# Side-chain replacements in an antibody Fv against a PilZ domain protein

The surface this antibody Fv covers is made mostly of strands, with exposed methionine, tryptophan and leucine side chains alongside acidic residues and an arginine. It belongs to a PilZ domain-containing protein from Oceanospirillaceae.

Target sequence: MTVQTSADQRMEPRWVLKSTVSVFQTDTKEYLGLLVNCSTAGLMLSTYQPMEPGVTINIDLVDIPPNIDGRRTGQCTAEVMWSDQLTPSLYGSGCRVIEATDIMRSMMKQYTHT

Starting design: VH: QVQLVQSGAEVKKPGASVKVSCKASGYTFTDYNMHWVRQAPGQGLEWMGYIIIILGLTKYNEKFRGKATMTSDTSASTAYMELSSLRSDDTAVYYCARASLDGQDFDYWGQGTTVTVSS VL: DIVMTQSPSTLSASVGDRVTITCKASQDIGKMLAWYQQKPGKAPKLLISDTSSLQSGVPSRFSGSGSGTEFTLTISSLQPDDFATYFCQQARSMPLTFGQGTKLEIK

Co-folded model of the target and the binder:
């Protein structure tokens, strides 16, 4: 998935996504979208539905080949801190991680730049 | 240590353009979003918009759509804001400010770039 | 747009005083409010995020409270370094908006 901008970088986003990591609602298994980026404390997601700031969500982050050899699922509870419409069909949402499994913390550390 | 260093003050005539730069150091540029905030003389703070750096995607406060153009160069860890068709009421200090992915508050700010528009 | 209204616009106080600055949001913003300090000729400095979370290096005499539409910044014992202009900012929705500022002056 490539997100376009009004700048030259929009047309050739070599590092728009670090990896394709799918995001699902833990309880319902509903596909929410993709991980855009993460830090040690937070996540940015791209979703097809808007998210309500202040809501707590339980999510699975699923990482599969070619990113890793096999399948890895991290799980966390996060609070939606902001949500903004990025394109007519996509929303960007920033989330603060409240609780995370050890696998999730390992995934976030791995995805975060040194 | 995180540092945002902006380009120097500019004096411009009405109708001209100006491009302000904001060079980031001390962190991974693509891990944070960059915002621009202005402060007219003796006035409060006004949010202008932001760049989601990793996506290269810019969202503007509607007040500044068409006035401001925000871009970034990830290889140089630098954000830019260009103001076009300058008017005297564009006179202000312009700040770049960093926000974490999970928030919309600004933990580090550039030193500000004064843009003065006068005939 | 969410309008942020600070009161008072100017506050005169002496060293050692307890001061309180109020910020009111035109809509419910939960706890998504930040406080900044700005001294003349300088960039704003983040003091408090998420209503009450003190930033690293900010003295413990600063505190924040509130939720929904009403928020306060309190300085428990005013020091000479605290004379500045203070801004609140809602972080809930775009466009992000600031209060008009409260100038804290020495008596």
């Amino acid at each position: 998935m490539t997100v376009q901008t009004s700048a030259d970088q929009r047309m050739e986003p070599r590092w728009v996504l670090k990896s394709t990591v799918s995001v699902f609602q833990t309880d319902t298994k509903e596909y929410l979208g993709l991980l855009v980026n993460c830090s040690t404390a937070g996540l940015m997601l791209s979703t097809y539905q808007p998210m309500e700031p202040g809501v707590t969500i339980n999510i699975d982050l699923v990482d599969i080949p070619p990113n890793i050899d096999g399948r890895r699922t991290g799980q966390c509870t996060a609070e939606v801190m902001w949500s903004d419409q990025l394109t007519p069909s996509l929303y960007g949402s920033g989330c603060r991680v409240i609780e995370a499994t050890d696998i999730m913390r390992s995934m976030m550390k791995q995805y975060t730049h040194t | 240590q995180v540092q945002l260093v902006q380009s120097g003050a500019e004096v411009k005539k009405p109708g001209a353009s100006v491009k302000v730069s904001c060079k980031a150091s001390g962190y991974t540029f693509t891990d944070y979003n960059m915002h621009w905030v202005r402060q007219a003389p003796g006035q409060g703070l006004e949010w202008m918009g932001y760049i989601i750096i990793i996506l290269g995607l810019t969202k503007y406060n509607e007040k500044f759509r068409g006035k401001a153009t925000m871009t970034s160069d990830t290889s140089a860890s630098t954000a830019y804001m260009e103001l076009s068709s300058l008017r005297s009421d564009d006179t202000a200090v312009y700040y770049c400010a960093r926000a974490s992915l999970d928030g919309q508050d600004f933990d580090y700010w550039g030193q500000g770039t004064t843009v003065t528009v006068s005939s | 747009d969410i309008v942020m209204t600070q009161s008072p616009s100017t506050l005169s106080a002496s060293v050692g005083d307890r001061v309180t600055i109020t910020c009111k949001a035109s809509q419910d913003i939960g706890k998504m409010l930040a406080w900044y300090q700005q001294k003349p000729g300088k960039a704003p400095k983040l003091l408090i995020s998420d209503t009450s979370s003190l930033q690293s290096g900010v003295p413990s005499r600063f505190s924040g409270s509130g939720s929904g539409t009403e928020f306060t910044l309190t300085i428990s014992s005013l020091q000479p370094d605290d004379f500045a202009t203070y801004f609140c900012q809602q972080a809930r929705s775009m466009p992000l908006t600031f209060g008009q500022g409260t100038k804290l002056e020495i008596k």

Binder residues carry H: for the heavy chain or L: for the light chain, and target residues have no prefix. Numbering runs sequentially along each chain, without an antibody numbering scheme. Each round modifies the incumbent, the best design so far. All structures and binding effects are computed rather than measured, and may be mistaken.

## Round 1: H: glutamine 104 to tyrosine

The way I read the prediction, this replacement is a large loss for binding. H:Gln104, in CDR-H3, rests against Trp82. The tyrosine variant cannot be placed reliably on the target, so its contacts are unknown. A rigid ring may be too bulky for a space that suits a flexible amide. The starting design remains the incumbent.

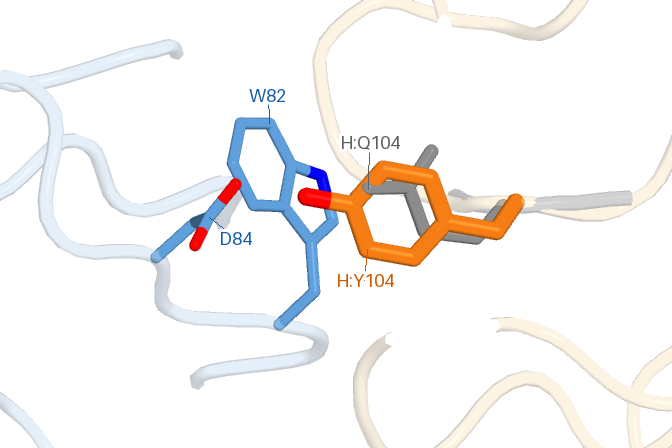
H: glutamine 104 to tyrosine is overlaid on the earlier pose near Trp82 and Asp84, with the old side chain gray, the new one orange and target residues blue. Here and below, any dashes link polar atoms that lie close in one sampled model; the discussion ignores those that don't recur across predictions.

## Round 2: H: leucine 57 to alanine

In the alanine variant, predicted recognition of the target is far poorer than in the incumbent. H:Leu57, in CDR-H2, makes a hydrophobic contact with Leu86. No dependable binding geometry emerges for the variant, but a lone methyl group is plausibly too short to keep that contact. Leucine stays.

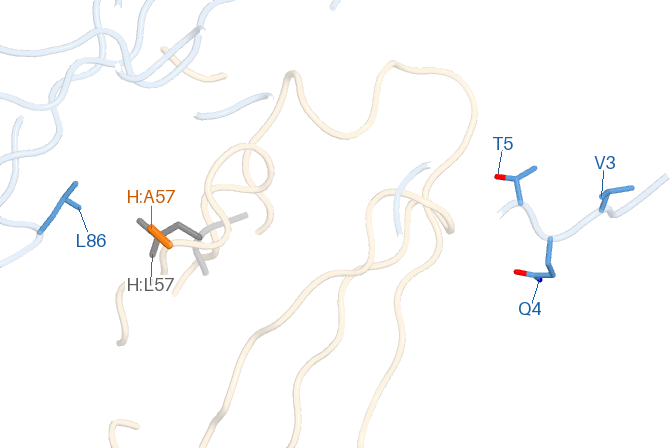
H: leucine 57 to alanine is shown with Val3, Gln4, Thr5 and Leu86.

## Round 3: H: leucine 55 to tyrosine

Relative to the incumbent, this replacement is likely very detrimental to binding. H:Leu55, also in CDR-H2, lies against Val36, whereas the variant finds no convincing position on the target. My inference is that this nonpolar spot accepts a branched aliphatic group more readily than a longer ring with a polar tip. The incumbent is unchanged.

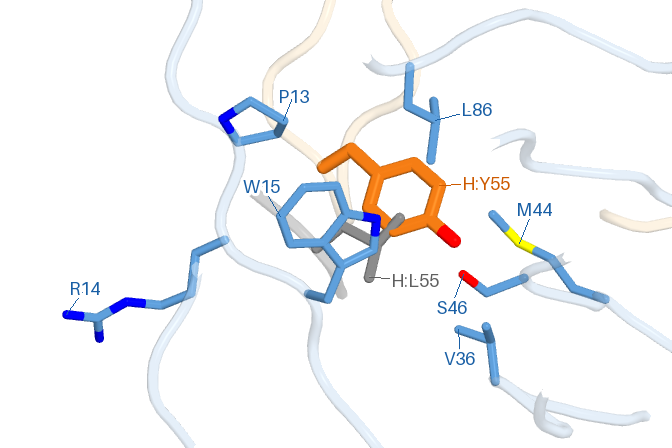
H: leucine 55 to tyrosine appears among target residues including Trp15, Val36, Met44 and Leu86.

## Round 4: H: tyrosine 32 to alanine and H: glycine 103 to alanine

As I read the model, the pair is a gain for binding. Position H:32, in CDR-H1, has no persistent target contact with either side chain, and H:103, in CDR-H3, only grazes Trp82 before and after. Nearby, H:Asp102 loses its contact with Gly42.

These contacts do not explain the gain. Alanine permits fewer backbone conformations than glycine and might steady CDR-H3, but neither replacement can be credited alone. Both enter the new incumbent.

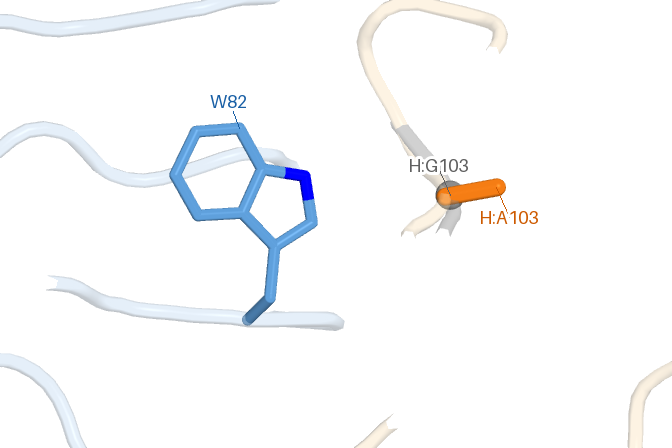
H: glycine 103 to alanine is shown beside Trp82.

## Round 5: H: threonine 58 to alanine

In this variant, computed recognition of the target improves over the incumbent. Neither threonine nor alanine holds a steady contact with the target, so there is no direct explanation. The position lies in CDR-H2 between two contact residues, H:Leu57 and H:Lys59, and removing a branched side chain might help them settle. H:Ala58 is carried forward.

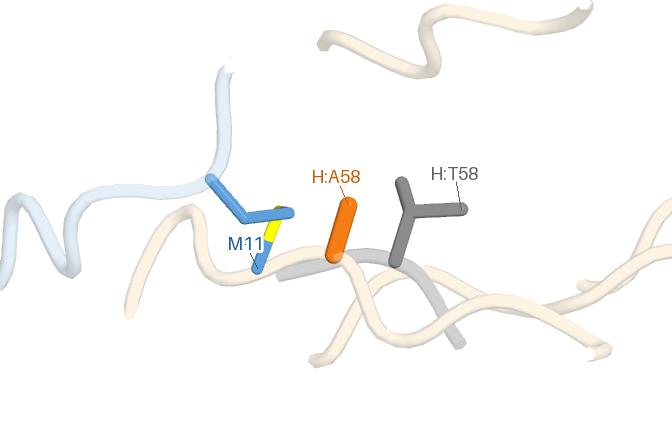
H: threonine 58 to alanine is drawn with Met11.

## Round 6: L: glycine 30 to lysine

Against the incumbent, this replacement is likely neutral for binding. L:Gly30, in CDR-L1, has no lasting contact, while lysine reaches Gly54, lying against it and hydrogen bonding to its backbone. H:Ile52, H:Leu55 and H:Lys59 also gain contacts with Trp82, Leu86 and Asp84, respectively. The cost of ordering and partly desolvating a flexible lysine may cancel these additions. Glycine is retained.

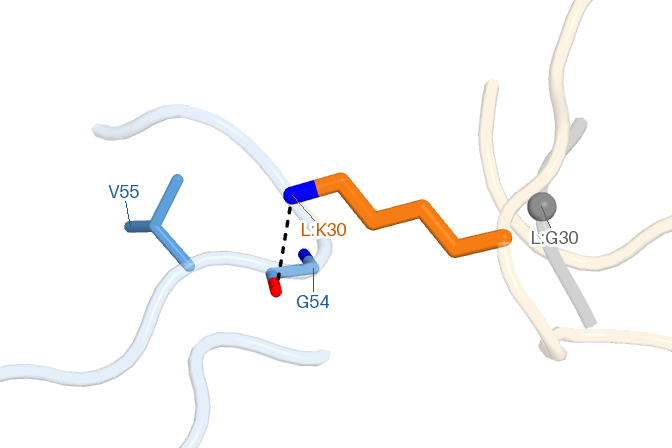
L: glycine 30 to lysine is shown with Gly54 and Val55.

## Round 7: H: tyrosine 50 to histidine

I see this replacement as a large predicted loss for binding. H:Tyr50, in CDR-H2, touches Asp84 and hydrogen bonds to it, while the shorter histidine keeps no regular target contact. H:Lys59 gains a salt bridge to Asp84, and L:Lys31 loses one to Glu79. The missing hydrogen bond need not be the cause, since a polar imidazole may itself sit poorly among the neighbouring binder residues. Tyrosine stays.

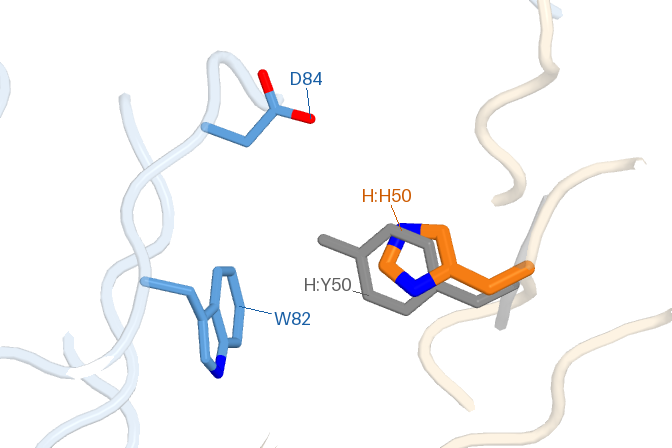
H: tyrosine 50 to histidine appears with Trp82 and Asp84.

## Round 8: L: methionine 32 to phenylalanine

With phenylalanine here, modelled recognition of the target is better than in the incumbent. L:Met32, in CDR-L1, contacts Pro53 and Met81, and the ring keeps both while adding Gly54. Across the interface, H:Asp31 now touches Ser39, and H:Leu101 gains Leu43 and Met44.

A flat, rigid ring plausibly covers the proline and glycine surface better than a flexible thioether. The heavy-chain changes suggest that the whole Fv may also seat a little differently. This variant becomes the incumbent.

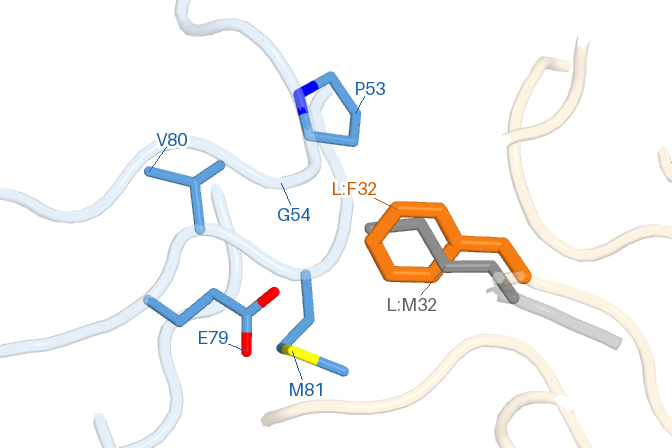
L: methionine 32 to phenylalanine is shown with Pro53, Gly54, Glu79, Val80 and Met81.

## Round 9: H: leucine 101 to glutamate

Compared with the incumbent, glutamate is likely detrimental to binding. H:Leu101, in CDR-H3, nestles against Asn37, Cys38, Leu43 and Met44, and its backbone hydrogen bonds to Trp82. Glutamate keeps most of this, trades Asn37 for Gly42, and hydrogen bonds to both the side chain and backbone of Ser39.

Among other shifts, H:Asp102 loses its packing against Ala41 and Arg96. I infer that placing a carboxylate in this partly hydrophobic site costs more than the new hydrogen bonds return. Leucine is kept.

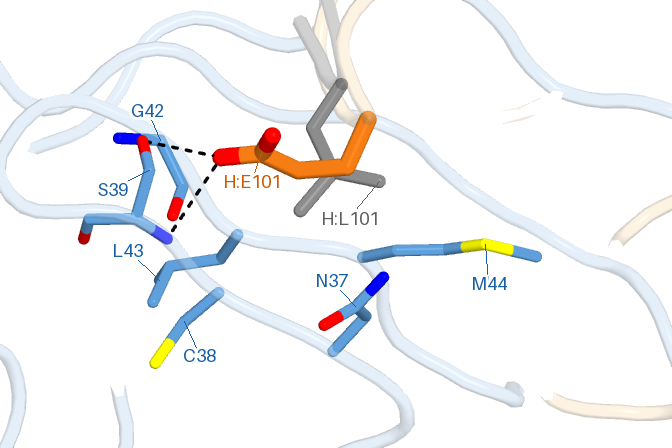
H: leucine 101 to glutamate is drawn with Asn37, Cys38, Ser39, Gly42, Leu43 and Met44.

## Round 10: H: aspartate 102 to leucine

By my reading of the prediction, leucine here is a loss for binding. H:Asp102, in CDR-H3, touches Ala41 and Arg96 and forms a salt bridge with the arginine. Leucine touches both and adds Gly42 and Cys95, but cannot pair with the charge. The salt bridge from L:Asp50 to Arg96 also disappears, as does the contact from H:Asp31 to Ser39. Broader nonpolar contact apparently fails to make up for depriving Arg96 of two acidic partners. Aspartate stays.

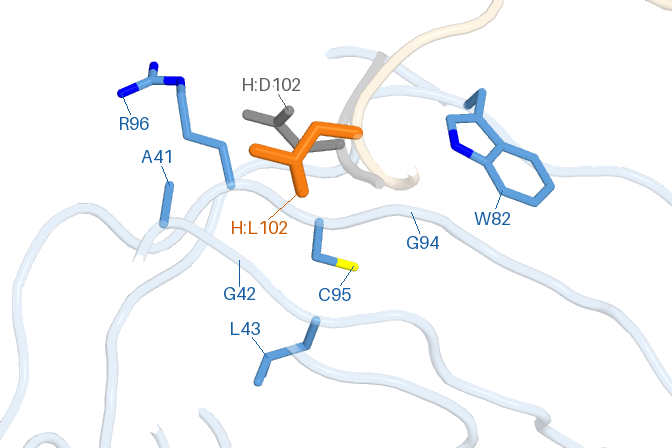
H: aspartate 102 to leucine appears with target residues including Ala41, Gly42, Cys95 and Arg96.

## Round 11: H: isoleucine 52 to serine and H: leucine 101 to tryptophan

In this double variant, predicted recognition falls far below that of the incumbent. H:Ile52, in CDR-H2, sits against Met44, which serine hardly reaches. Tryptophan keeps the contacts of H:Leu101 and adds Ser39. Elsewhere, gains include a salt bridge from H:Lys59 to Asp84, while losses include the packing of H:Tyr50 against Asp84 and H:Asp102 against Ala41.

Uncovering Met44, crowding the site with an indole, or both could be responsible, and this round cannot separate them. Neither replacement is kept.

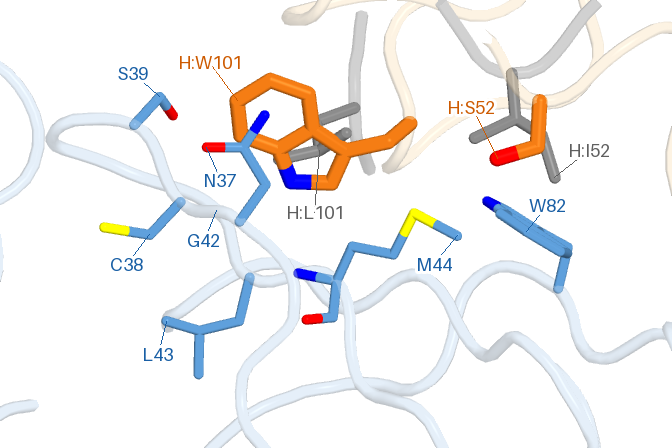
H: isoleucine 52 to serine and H: leucine 101 to tryptophan are shown with target residues including Asn37, Ser39, Met44 and Trp82.

## Round 12: L: arginine 92 to tyrosine

Tyrosine is likely neutral for binding relative to the incumbent. L:Arg92, in CDR-L3, forms a salt bridge with Glu52 and leans on Pro53. Tyrosine lies against both and hydrogen bonds to Glu52, while H:Leu101 gains contact with Ser39. Ring packing plus a hydrogen bond seems an even trade for the charge pair. The incumbent keeps arginine.

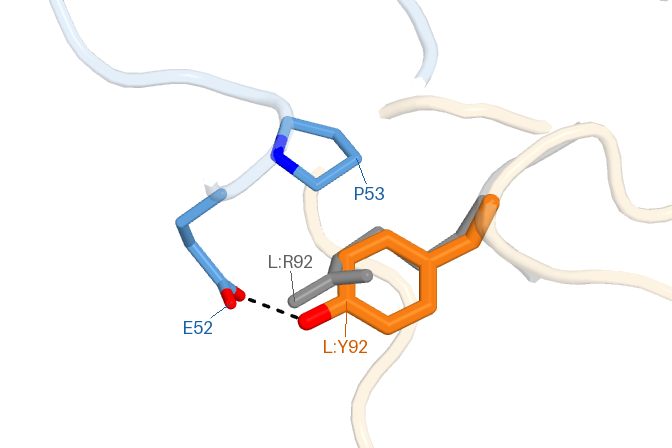
L: arginine 92 to tyrosine is drawn beside Glu52 and Pro53.

## Round 13: H: tyrosine 50 to leucine

The way I see the computed result, this replacement is a non-event for binding. Leucine gives up the tyrosine's hydrogen bond and packing with Asp84. The backbone of L:Met94 gains a hydrogen bond to that aspartate, and H:Lys59 reaches Leu86, while H:Asp31 loses Ser39 and H:Leu101 loses Leu43 and Met44.

Histidine loses the same direct contacts and fares far worse, so the tyrosine hydrogen bond appears dispensable. Hydrophobic character, or compensation by neighbours, may matter more. The incumbent stands.

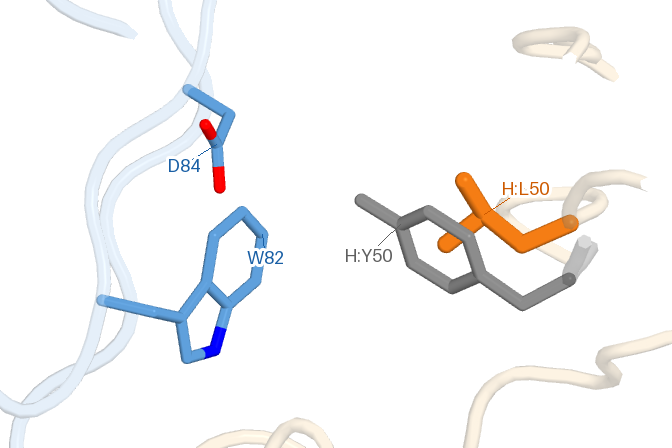
H: tyrosine 50 to leucine is shown with Trp82 and Asp84.

## Round 14: H: lysine 59 to asparagine

In the asparagine variant, expected recognition of the target is about equal to the incumbent's. H:Lys59, in CDR-H2, hydrogen bonds to the backbone of Gln85. Asparagine preserves that bond and adds one to Asp84, while H:Leu101 exchanges Leu43 and Met44 for Ser39. A neutral hydrogen bond donor seems sufficient here, but offers no net advantage. Lysine remains.

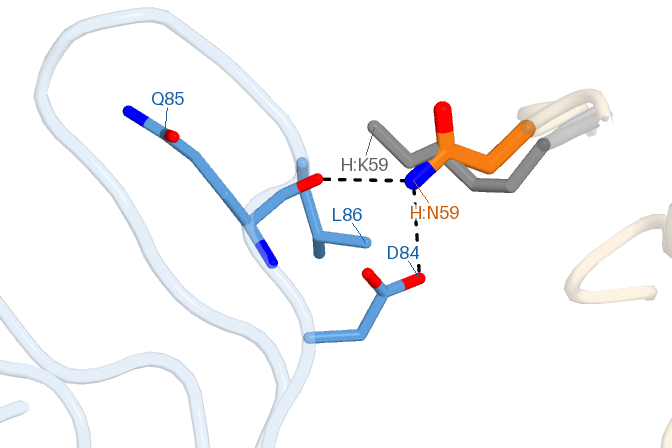
H: lysine 59 to asparagine appears with Asp84, Gln85 and Leu86.

## Round 15: H: alanine 103 to tyrosine

Relative to the incumbent, this replacement is likely harmful to binding. H:Ala103 only brushes Trp82, whereas tyrosine settles against Met81. Its neighbour H:Asp102 gains Gly42 and Cys95 but loses Ala41 and the salt bridge to Arg96. The ring may push CDR-H3 out of the arrangement that supports this charge pair, which would agree with round 10. Alanine is retained.

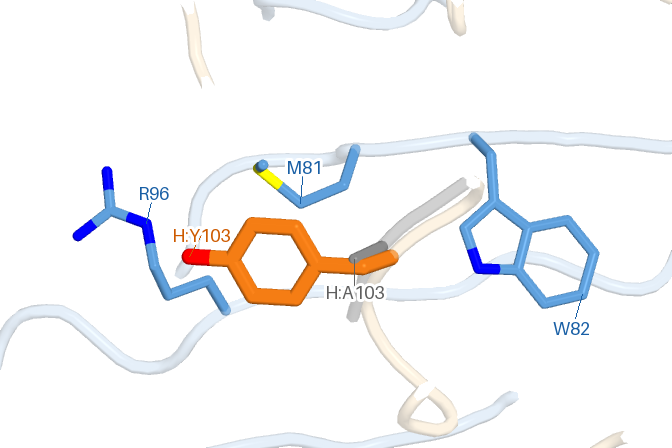
H: alanine 103 to tyrosine is drawn with Met81, Trp82 and Arg96.

## Round 16: H: serine 100 to threonine

I take this replacement to make no real difference to predicted binding. H:Ser100, in CDR-H3, has only a glancing contact with Ala41, and threonine has no consistent target partner. H:Leu101 also loses contact with Met44. The position seems peripheral enough to tolerate an extra methyl group. Serine stays.

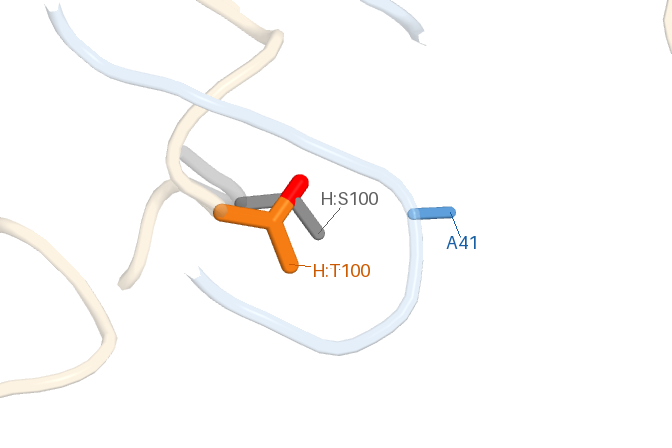
H: serine 100 to threonine is shown near Ala41.

## Round 17: L: arginine 92 to tryptophan

In the tryptophan variant, modelled recognition roughly matches that of the incumbent. The salt bridge to Glu52 is gone, and the indole lies against Glu52 and Pro53. Together with the tyrosine result, this suggests that a large side chain covering these residues can serve without a positive charge. Arginine is kept.

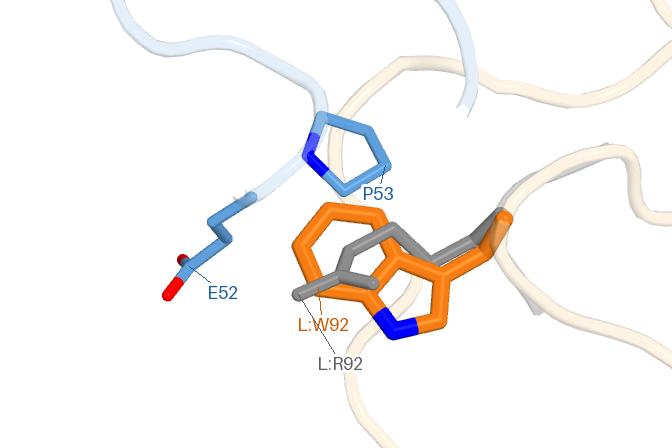
L: arginine 92 to tryptophan appears beside Glu52 and Pro53.

## The design after these replacements

The best design is the incumbent from round 8, predicted to bind far better than the start. It carries H: tyrosine 32 to alanine, H: threonine 58 to alanine, H: glycine 103 to alanine and L: methionine 32 to phenylalanine, and its interface is modelled with confidence.

Final design: VH: QVQLVQSGAEVKKPGASVKVSCKASGYTFTDANMHWVRQAPGQGLEWMGYIIIILGLAKYNEKFRGKATMTSDTSASTAYMELSSLRSDDTAVYYCARASLDAQDFDYWGQGTTVTVSS VL: DIVMTQSPSTLSASVGDRVTITCKASQDIGKFLAWYQQKPGKAPKLLISDTSSLQSGVPSRFSGSGSGTEFTLTISSLQPDDFATYFCQQARSMPLTFGQGTKLEIK

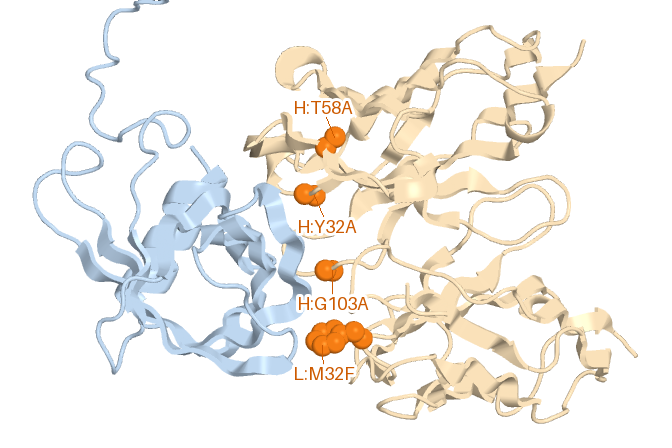
The whole final complex is shown with the target pale blue, the binder pale orange and the side chains that differ from the start as orange spheres.

## What this target wants from a binder

The predictions favor medium-sized aliphatic side chains over the target's strands: H:Leu55 on Val36, H:Leu57 on Leu86, and H:Leu101 against Asn37, Cys38, Leu43 and Met44. H:Ile52 also covers Met44, though its contribution is not isolated. They also favor an aromatic ring at L:32 over Pro53, Gly54 and Met81, glutamine at H:104 against Trp82, and an acid at H:102 that joins L:Asp50 in pairing with Arg96.

Where direct contact is slight or absent, alanine is favored at H:58 and, as a pair, at H:32 and H:103. There is latitude for tyrosine or leucine at H:50, lysine or asparagine at H:59, serine or threonine at H:100, and arginine or a large aromatic at L:92.

The predictions argue against tyrosine at H:55, H:103 or H:104, alanine at H:57, histidine at H:50, glutamate at H:101, leucine at H:102, and serine at H:52 combined with tryptophan at H:101. Overall, they favor preserving the hydrophobic fit and the charge pairing at Arg96 over adding contacts that disturb either.